Redesigning a minibinder against squirrel monkey CD59

A leucine flanked by prolines stands out on this face of CD59 glycoprotein, in a loop that also carries a pair of methionines. The target was the UPAR/Ly6 domain of CD59 from Saimiri sciureus, and the binder was a helical miniprotein of 93 residues. Every structure and outcome here was predicted by computer, and none came from an assay.

Target sequence: LQCYSCPLPTMESMECTASTNCTSNLDSCLIAKAGSGVYYRCWKFDDCSFKRISNQLSETQLKYHCCKKNLCNVKEVLENGGTTLS

Starting binder: NQRLRRRVLRRLLRRLVRRFRRKPPKTREEIIEFVQELHRLIRRLVSKRSMREFVEPYNRLAELVNAQSEEPNLAEFRSAVREFIRKLERFLN

Predicted structure:
């Protein structure tokens, strides 16, 4: 599985253009919008929950989405189906 | 209190800067960890409103770090960090 993967969050109009081939245990792509920016990672689908994402990213407000297609973690998926918790 | 919070965060920033000068990161992983720590500090120091002033310098640093290969350009990284720290120190004064 290929995901956008940037170790640092991006702000405003900046996009993550870096990608990687995820290790086999990371079966999804994550995008998470938080107060400090937008995170792009390989992610375990079973960990696609507020509690797990909030803990690992140290963010208290999140809108996020996990998906299982190559390079699917783009900002548009947050507009259409992201999960928001505050 | 905002004054007390700002004083504590200035101390943490000075500690981070001293560590950077004494033992600057050399590997891609060390570079990522340093900038992640700097980012966590900044989001505590700078209000949401004031963060707008740091978007472009932060994004420039993030773009550089996110694009780093296994052979990082240490001179370019260190220059970008110093520039960002200079701007942050001016903001805190």
């Amino acid at each position: 599985l290929q995901c956008y993967s940037c170790p640092l969050p991006t702000m405003e109009s900046m996009e993550c253009t870096a990608s990687t081939n995820c290790t086999s245990n990371l079966d999804s792509c994550l995008i998470a919008k938080a107060g400090s920016g937008v995170y792009y990672r390989c992610w375990k689908f079973d960990d696609c929950s507020f509690k797990r994402i909030s803990n690992q990213l140290s963010e208290t407000q999140l809108k996020y989405h996990c998906c299982k297609k190559n390079l699917c973690n783009v900002k548009e998926v947050l507009e259409n189906g992201g999960t928001t918790l505050s | 209190n905002q004054r007390l919070r700002r004083r504590v965060l200035r101390r943490l920033l000075r500690r981070l800067v001293r560590r950077f000068r004494r033992k600057p990161p050399k590997t891609r992983e060390e570079i990522i960890e340093f900038v992640q720590e700097l980012h966590r500090l900044i989001r505590r120091l700078v209000s949401k409103r004031s963060m707008r002033e740091f978007v472009e310098p932060y994004n420039r640093l993030a773009e550089l770090v996110n694009a780093q290969s296994e052979e990082p350009n240490l001179a370019e990284f260190r220059s970008a960090v110093r520039e960002f720290i200079r701007k942050l120190e001016r903001f805190l004064n």

The binder's second and third helices lay along the target loop from Cys6 to Met14, and the second also reached target Ser36, Ser58 and Glu59. Each mutant was made from, and compared with, the best design so far, called the template.

Mutant 1. With Asn66→Asp, the modelled interface deteriorated. Asn66, on the third helix, had rested against target Cys6 and Pro7 and hydrogen-bonded to the backbone of target Leu8, whereas the mutant could not be placed reliably. Aspartate has nearly the same shape, but it is charged and cannot donate a hydrogen bond, which may have made it a poor partner for this loop.

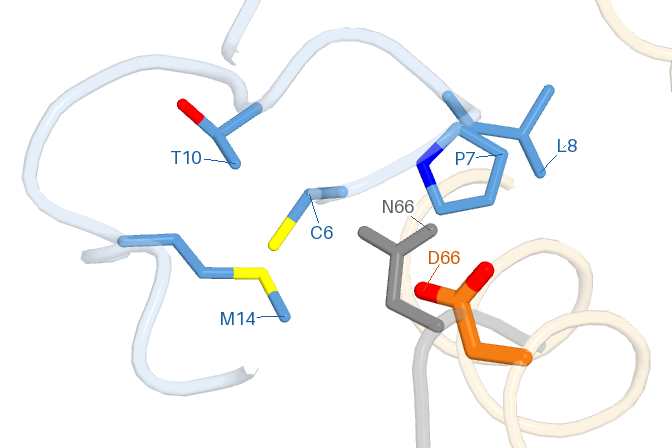
Asn66→Asp beside target Cys6, Pro7, Leu8, Thr10 and Met14, with the old side chain in gray, the new one in orange and target residues in blue. The close-ups each come from a single predicted structure, whose polar contacts are dashed; a bond that most other predictions lack is treated as absent in the text.

Mutant 2. Arg40→Phe left predicted binding about the same. The arginine, on the second helix, had no lasting contact with the target, and the phenylalanine only grazed target Ser58. The template kept its arginine.

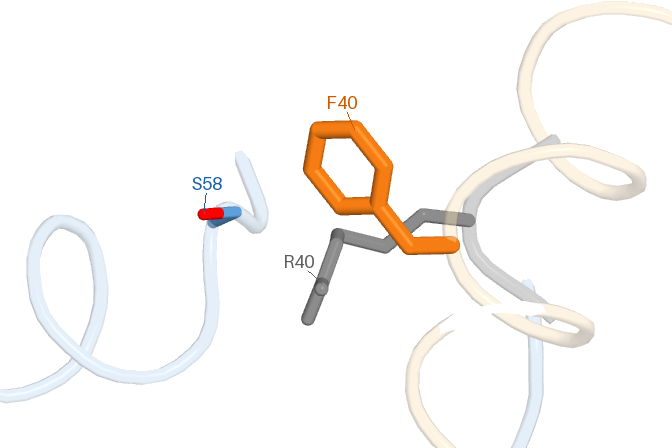
Arg40→Phe near target Ser58.

Mutant 3. Lys26→Ser made no appreciable difference to the modelled interface. Neither side chain engaged the target from this binder loop, and although binder Asn66 lost its contact with target Pro7, that had no evident cost. The edit was not kept.

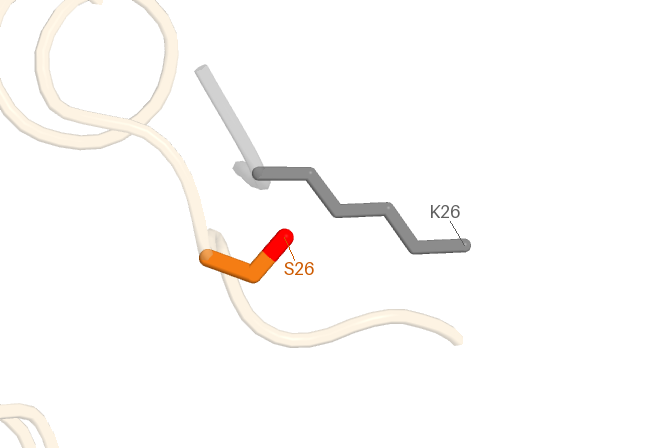
Lys26→Ser, with no target residue close enough to draw.

Mutant 4. The His39→Tyr mutant was predicted to bind more tightly and became the template. From the second helix, histidine had packed against target Pro9. Tyrosine kept that contact, reached target Met11 and hydrogen-bonded to the backbone of target Gly37, so its longer, hydroxyl-tipped side chain seemed to suit both nonpolar and polar neighbours. Binder Arg43 also shifted, leaving target Ser36 and Ser58 for a hydrogen bond to the backbone of Ala34.

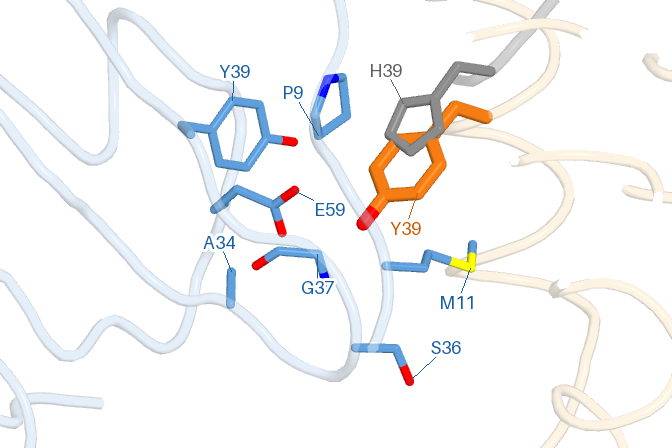
Binder His39→Tyr among target Pro9, Met11, Ala34, Ser36, Gly37, Tyr39 and Glu59.

Mutant 5. Tyr39→Phe together with Ala62→Phe made the modelled interface deteriorate, and both were dropped. Phe39 still lay against target Pro9 and Met11 but, lacking a hydroxyl, lost the bond to Gly37. On the third helix, Phe62 added target Cys6 and Thr10 to the alanine's partners, Leu8 and Met14, while binder Tyr58 stopped packing against target Pro9 and binder Asn66 against target Cys6. The missing hydroxyl, crowding by the new ring, or both could have been responsible.

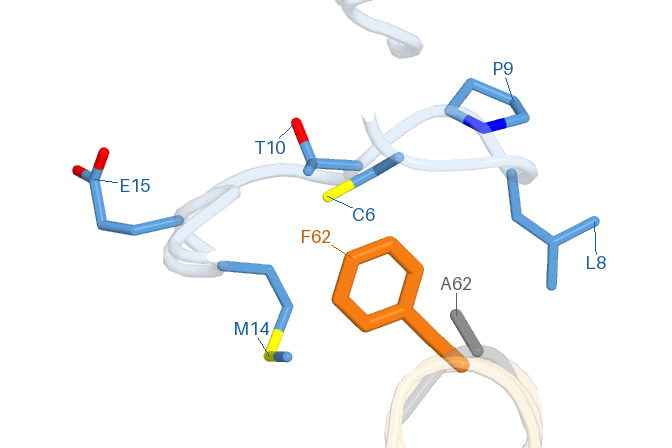
Ala62→Phe among target Cys6, Leu8, Pro9, Thr10, Met14 and Glu15.

Mutant 6. Arg40→Phe, now on the template carrying Tyr39, improved the modelled interface and was carried forward. Where arginine had just brushed target Ser58, the ring packed against it. Binder Arg44 gained a hydrogen bond to that serine's backbone, while binder Arg43 lost its bond to target Ala34. Since the same edit had been neutral in mutant 2, its value apparently depended on the neighbouring tyrosine.

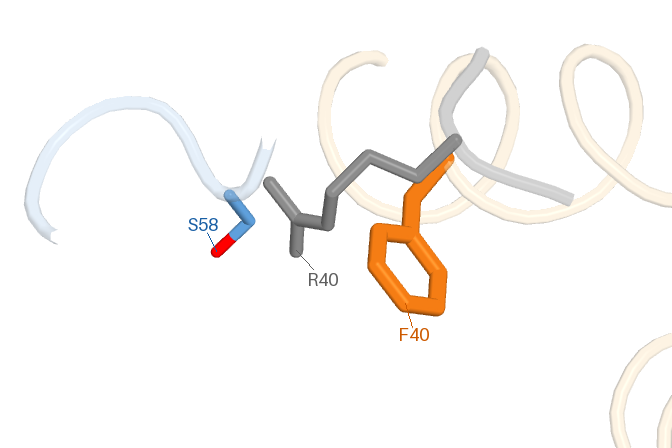
Arg40→Phe beside target Ser58.

Mutant 7. Combining Met51→Arg and Asn59→Gln gave much weaker predicted binding, so the template stood. Both positions lay on the third helix. Met51 had packed against target Met11, but arginine found no stable partner. Gln59 still touched target Met14 yet lacked the asparagine's hydrogen bond to the Met11 backbone, perhaps because the extra carbon put its amide out of position. Binder Gln36 also lost target Pro7 and Leu8, and binder Arg44 lost target Ser58. This mutant alone could not apportion the damage between the edits.

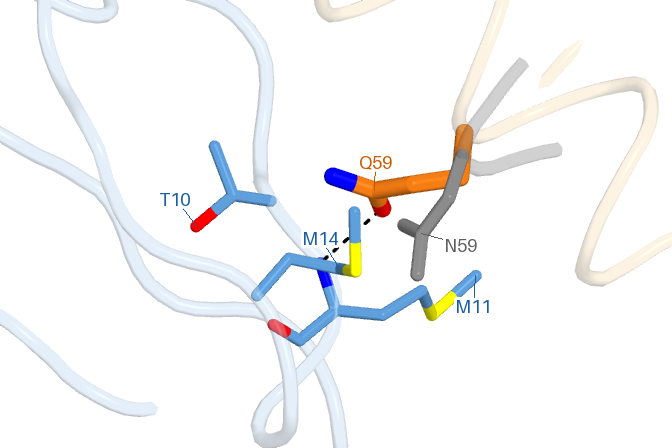
Asn59→Gln beside target Thr10, Met11 and Met14.

Mutant 8. Predicted binding was essentially unchanged by Ile32→Val. Both side chains met target Pro7 from the second helix, suggesting that the smaller branched residue was enough for this contact. Isoleucine stayed in the template.

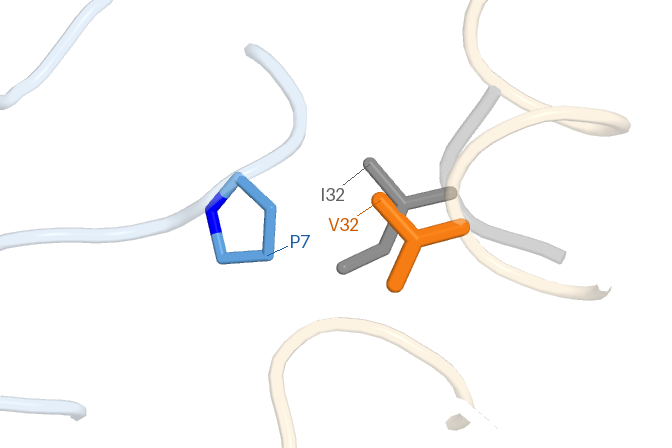
Ile32→Val next to target Pro7.

Mutant 9. The modelled interface deteriorated sharply with Val35→Trp and Asn66→Asp, and neither was kept. Val35, on the second helix, had packed against target Leu8, and Asn66 had contacted target Cys6 and Leu8, bonding to the latter's backbone. No dependable binding arrangement emerged for the mutant. Asp66 alone had already unsettled the complex in mutant 1, so any added harm from the bulky tryptophan remained uncertain.

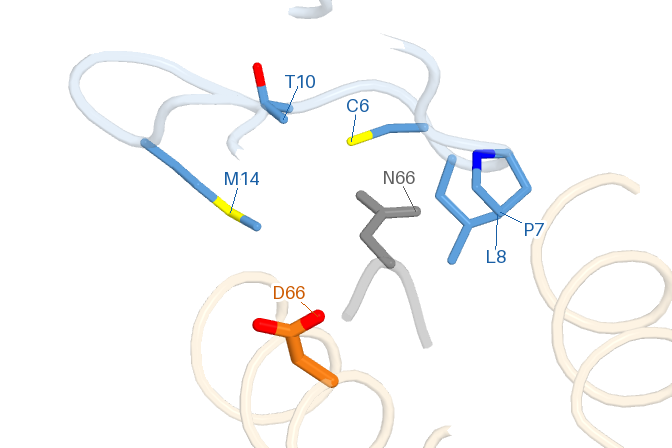
Asn66→Asp, with the mutant laid onto the template's pose, beside target Cys6, Pro7, Leu8, Thr10 and Met14.

Mutant 10. The Leu61→Ser mutant was predicted to bind more weakly and was set aside. The leucine had only skimmed target Leu8, and the serine made no persistent contact. Elsewhere, binder Arg43 and Arg52 gained interactions with target Ala34 and Glu12, respectively, while binder Arg44 and Ala62 lost target Ser58 and Met14. The leucine may have mattered mostly as hydrophobic support for the third helix.

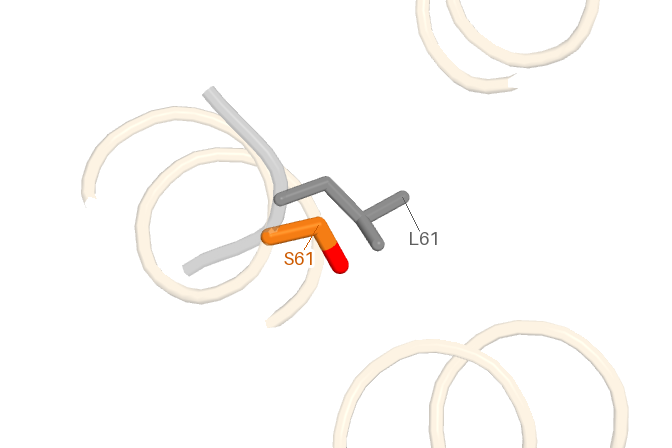
Leu61→Ser, with no target residue near enough to show.

Mutant 11. Val46→Pro with Phe84→Leu improved the modelled interface, giving a new template. Neither position, one in a loop and one on the fourth helix, engaged the target before or after. Binder Ile32 gained target Leu8, binder Tyr39 packed against target Gly37, and binder Gln36 traded its hydrogen bond to target Pro7 for one to the target's own Tyr39. Binder Arg44 lost its bond to target Ser58, and binder Tyr58 its packing against target Pro9. These exchanges did not clearly explain the gain, which may have come from a subtle change in the fold caused by either edit or both.

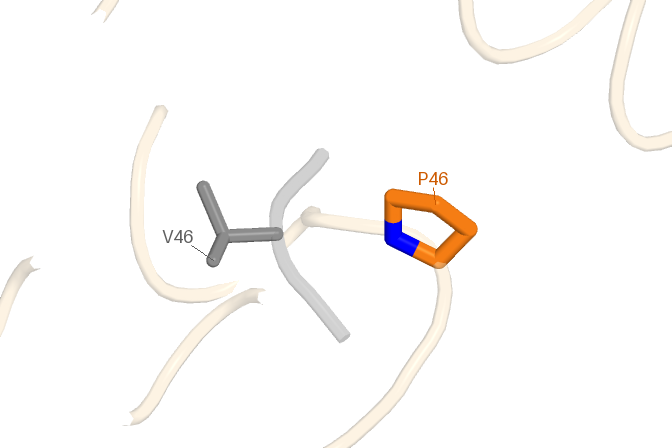
Val46→Pro, with the old binder laid onto the new pose and no target residue close enough to draw.

Mutant 12. Ile32→Leu weakened predicted binding and was discarded. Both residues packed against target Pro7 and Leu8, so the contacts offered no explanation. Given that valine had been tolerated, the position may prefer a side chain that branches next to the backbone, as isoleucine and valine do.

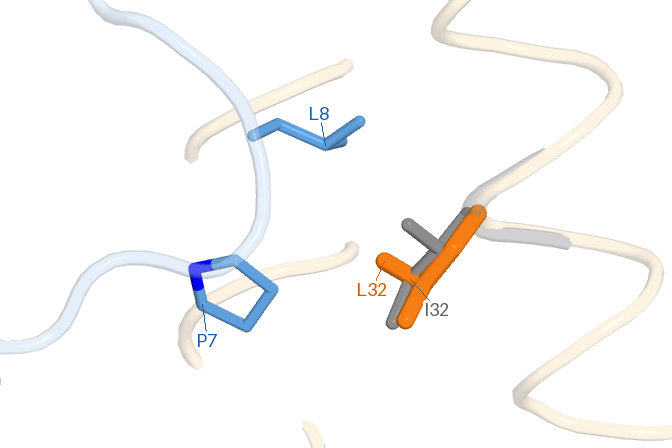
Ile32→Leu next to target Pro7 and Leu8.

Mutant 13. Met51→Arg by itself left the modelled interface about as good as before, and was not adopted. The methionine's packing against target Met11 and Ser36 disappeared with nothing in its place, so it seemed dispensable. This pointed to Asn59→Gln as the likelier culprit in mutant 7, although the template had changed in between.

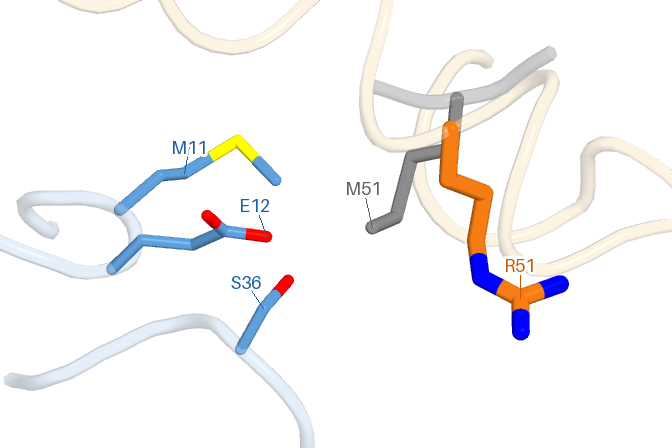
Met51→Arg near target Met11, Glu12 and Ser36.

Mutant 14. With Tyr58→Ile and Ala62→Met, the binder was predicted to bind far more weakly, and the template was retained. Tyr58 had hydrogen-bonded to the backbone of target Pro9 and packed against Met11, while Ala62 had sat against target Leu8. The mutant had no trustworthy position on the target. Isoleucine cannot supply that hydrogen bond, and methionine may have overfilled the alanine's space, but the effects were not separated.

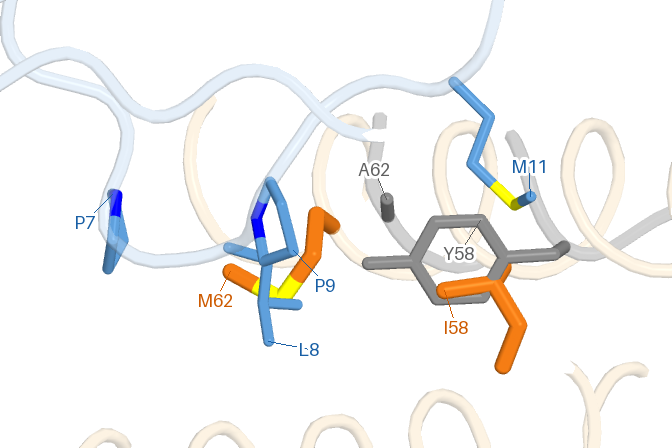
Ala62→Met and Tyr58→Ile, with the mutant laid onto the template's pose, near target Pro7, Leu8, Pro9 and Met11.

Mutant 15. The modelled interface improved with Lys23→Ala, Val35→Gly and Gln36→Met, and all were carried forward. Position 23, in a loop, stayed clear of the target. On the second helix, Gly35 retained only a trace of the valine's contact with target Leu8, while Met36 exchanged the glutamine's hydrogen bond to target Tyr39 for packing against Leu8 and Pro9. Binder Ile32 lost target Leu8, and binder Met51 lost target Ser36. A flexible, nonpolar methionine plausibly suited the leucine and proline, perhaps using room left by the valine, but no edit was tested alone.

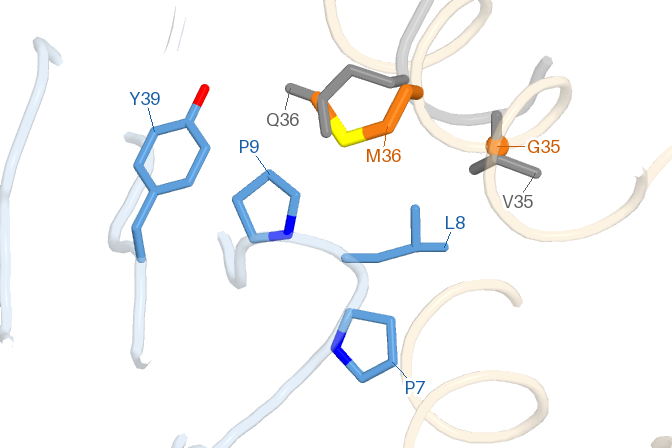
Gln36→Met and Val35→Gly beside target Pro7, Leu8, Pro9 and Tyr39.

Mutant 16. Ile32→Val plus Met51→Arg produced no clear change in predicted binding, and the template stayed. Valine preserved the contact with target Pro7, and arginine gave up only the methionine's faint contacts with target Glu12 and Ser36. This agreed with each edit's neutral result on its own.

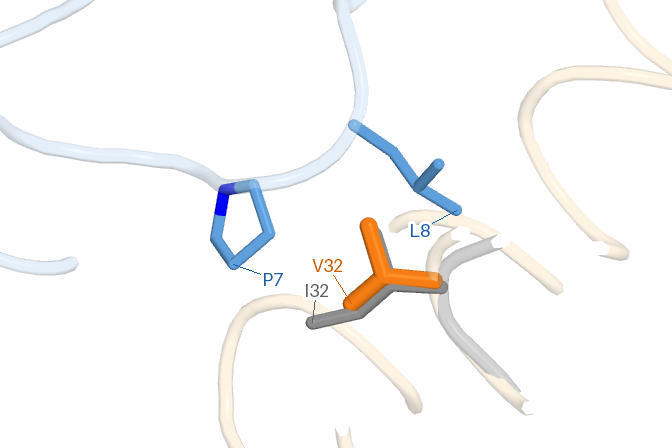
Ile32→Val near target Pro7 and Leu8.

The best design overall was mutant 15, whose confidently modelled interface was far better than the starting one. It carried Lys23→Ala, Val35→Gly, Gln36→Met, His39→Tyr, Arg40→Phe, Val46→Pro and Phe84→Leu.

Final binder: NQRLRRRVLRRLLRRLVRRFRRAPPKTREEIIEFGMELYFLIRRLPSKRSMREFVEPYNRLAELVNAQSEEPNLAEFRSAVRELIRKLERFLN

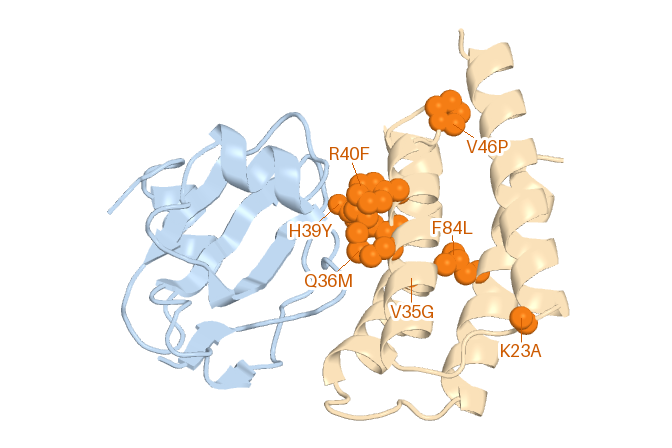
The final complex, with the target in pale blue, the binder in pale orange and side chains that differ from the start as orange spheres.

The predictions favored a binder that covered the target loop's nonpolar side chains while hydrogen-bonding to its backbone. Binder Asn66, Tyr58 and Asn59 supplied those bonds, to target Leu8, Pro9 and Met11 respectively, and every mutant that replaced one of them fared worse, though only Asn66 was changed alone. Nonpolar cover came from isoleucine or valine at binder position 32 over target Pro7, and from binder Met36, Ala62 and Val65 around target Leu8. Tyrosine was favored at binder position 39, where it finally packed against target Pro9, Met11 and Gly37 and hydrogen-bonded to Glu59. Binder Arg43 and Arg52 formed salt bridges with target Glu59 and Glu12, but were never varied. Binder positions 26 and 51 tolerated the edits tried, and Phe40 helped only once Tyr39 was present, without remaining a firm contact.

The predictions argued against aspartate at binder position 66, leucine at 32 and serine at 61. Less certainly, because they came paired with other edits, they also disfavored glutamine at 59, isoleucine at 58, phenylalanine at 39 and bulky side chains at 35 or 62.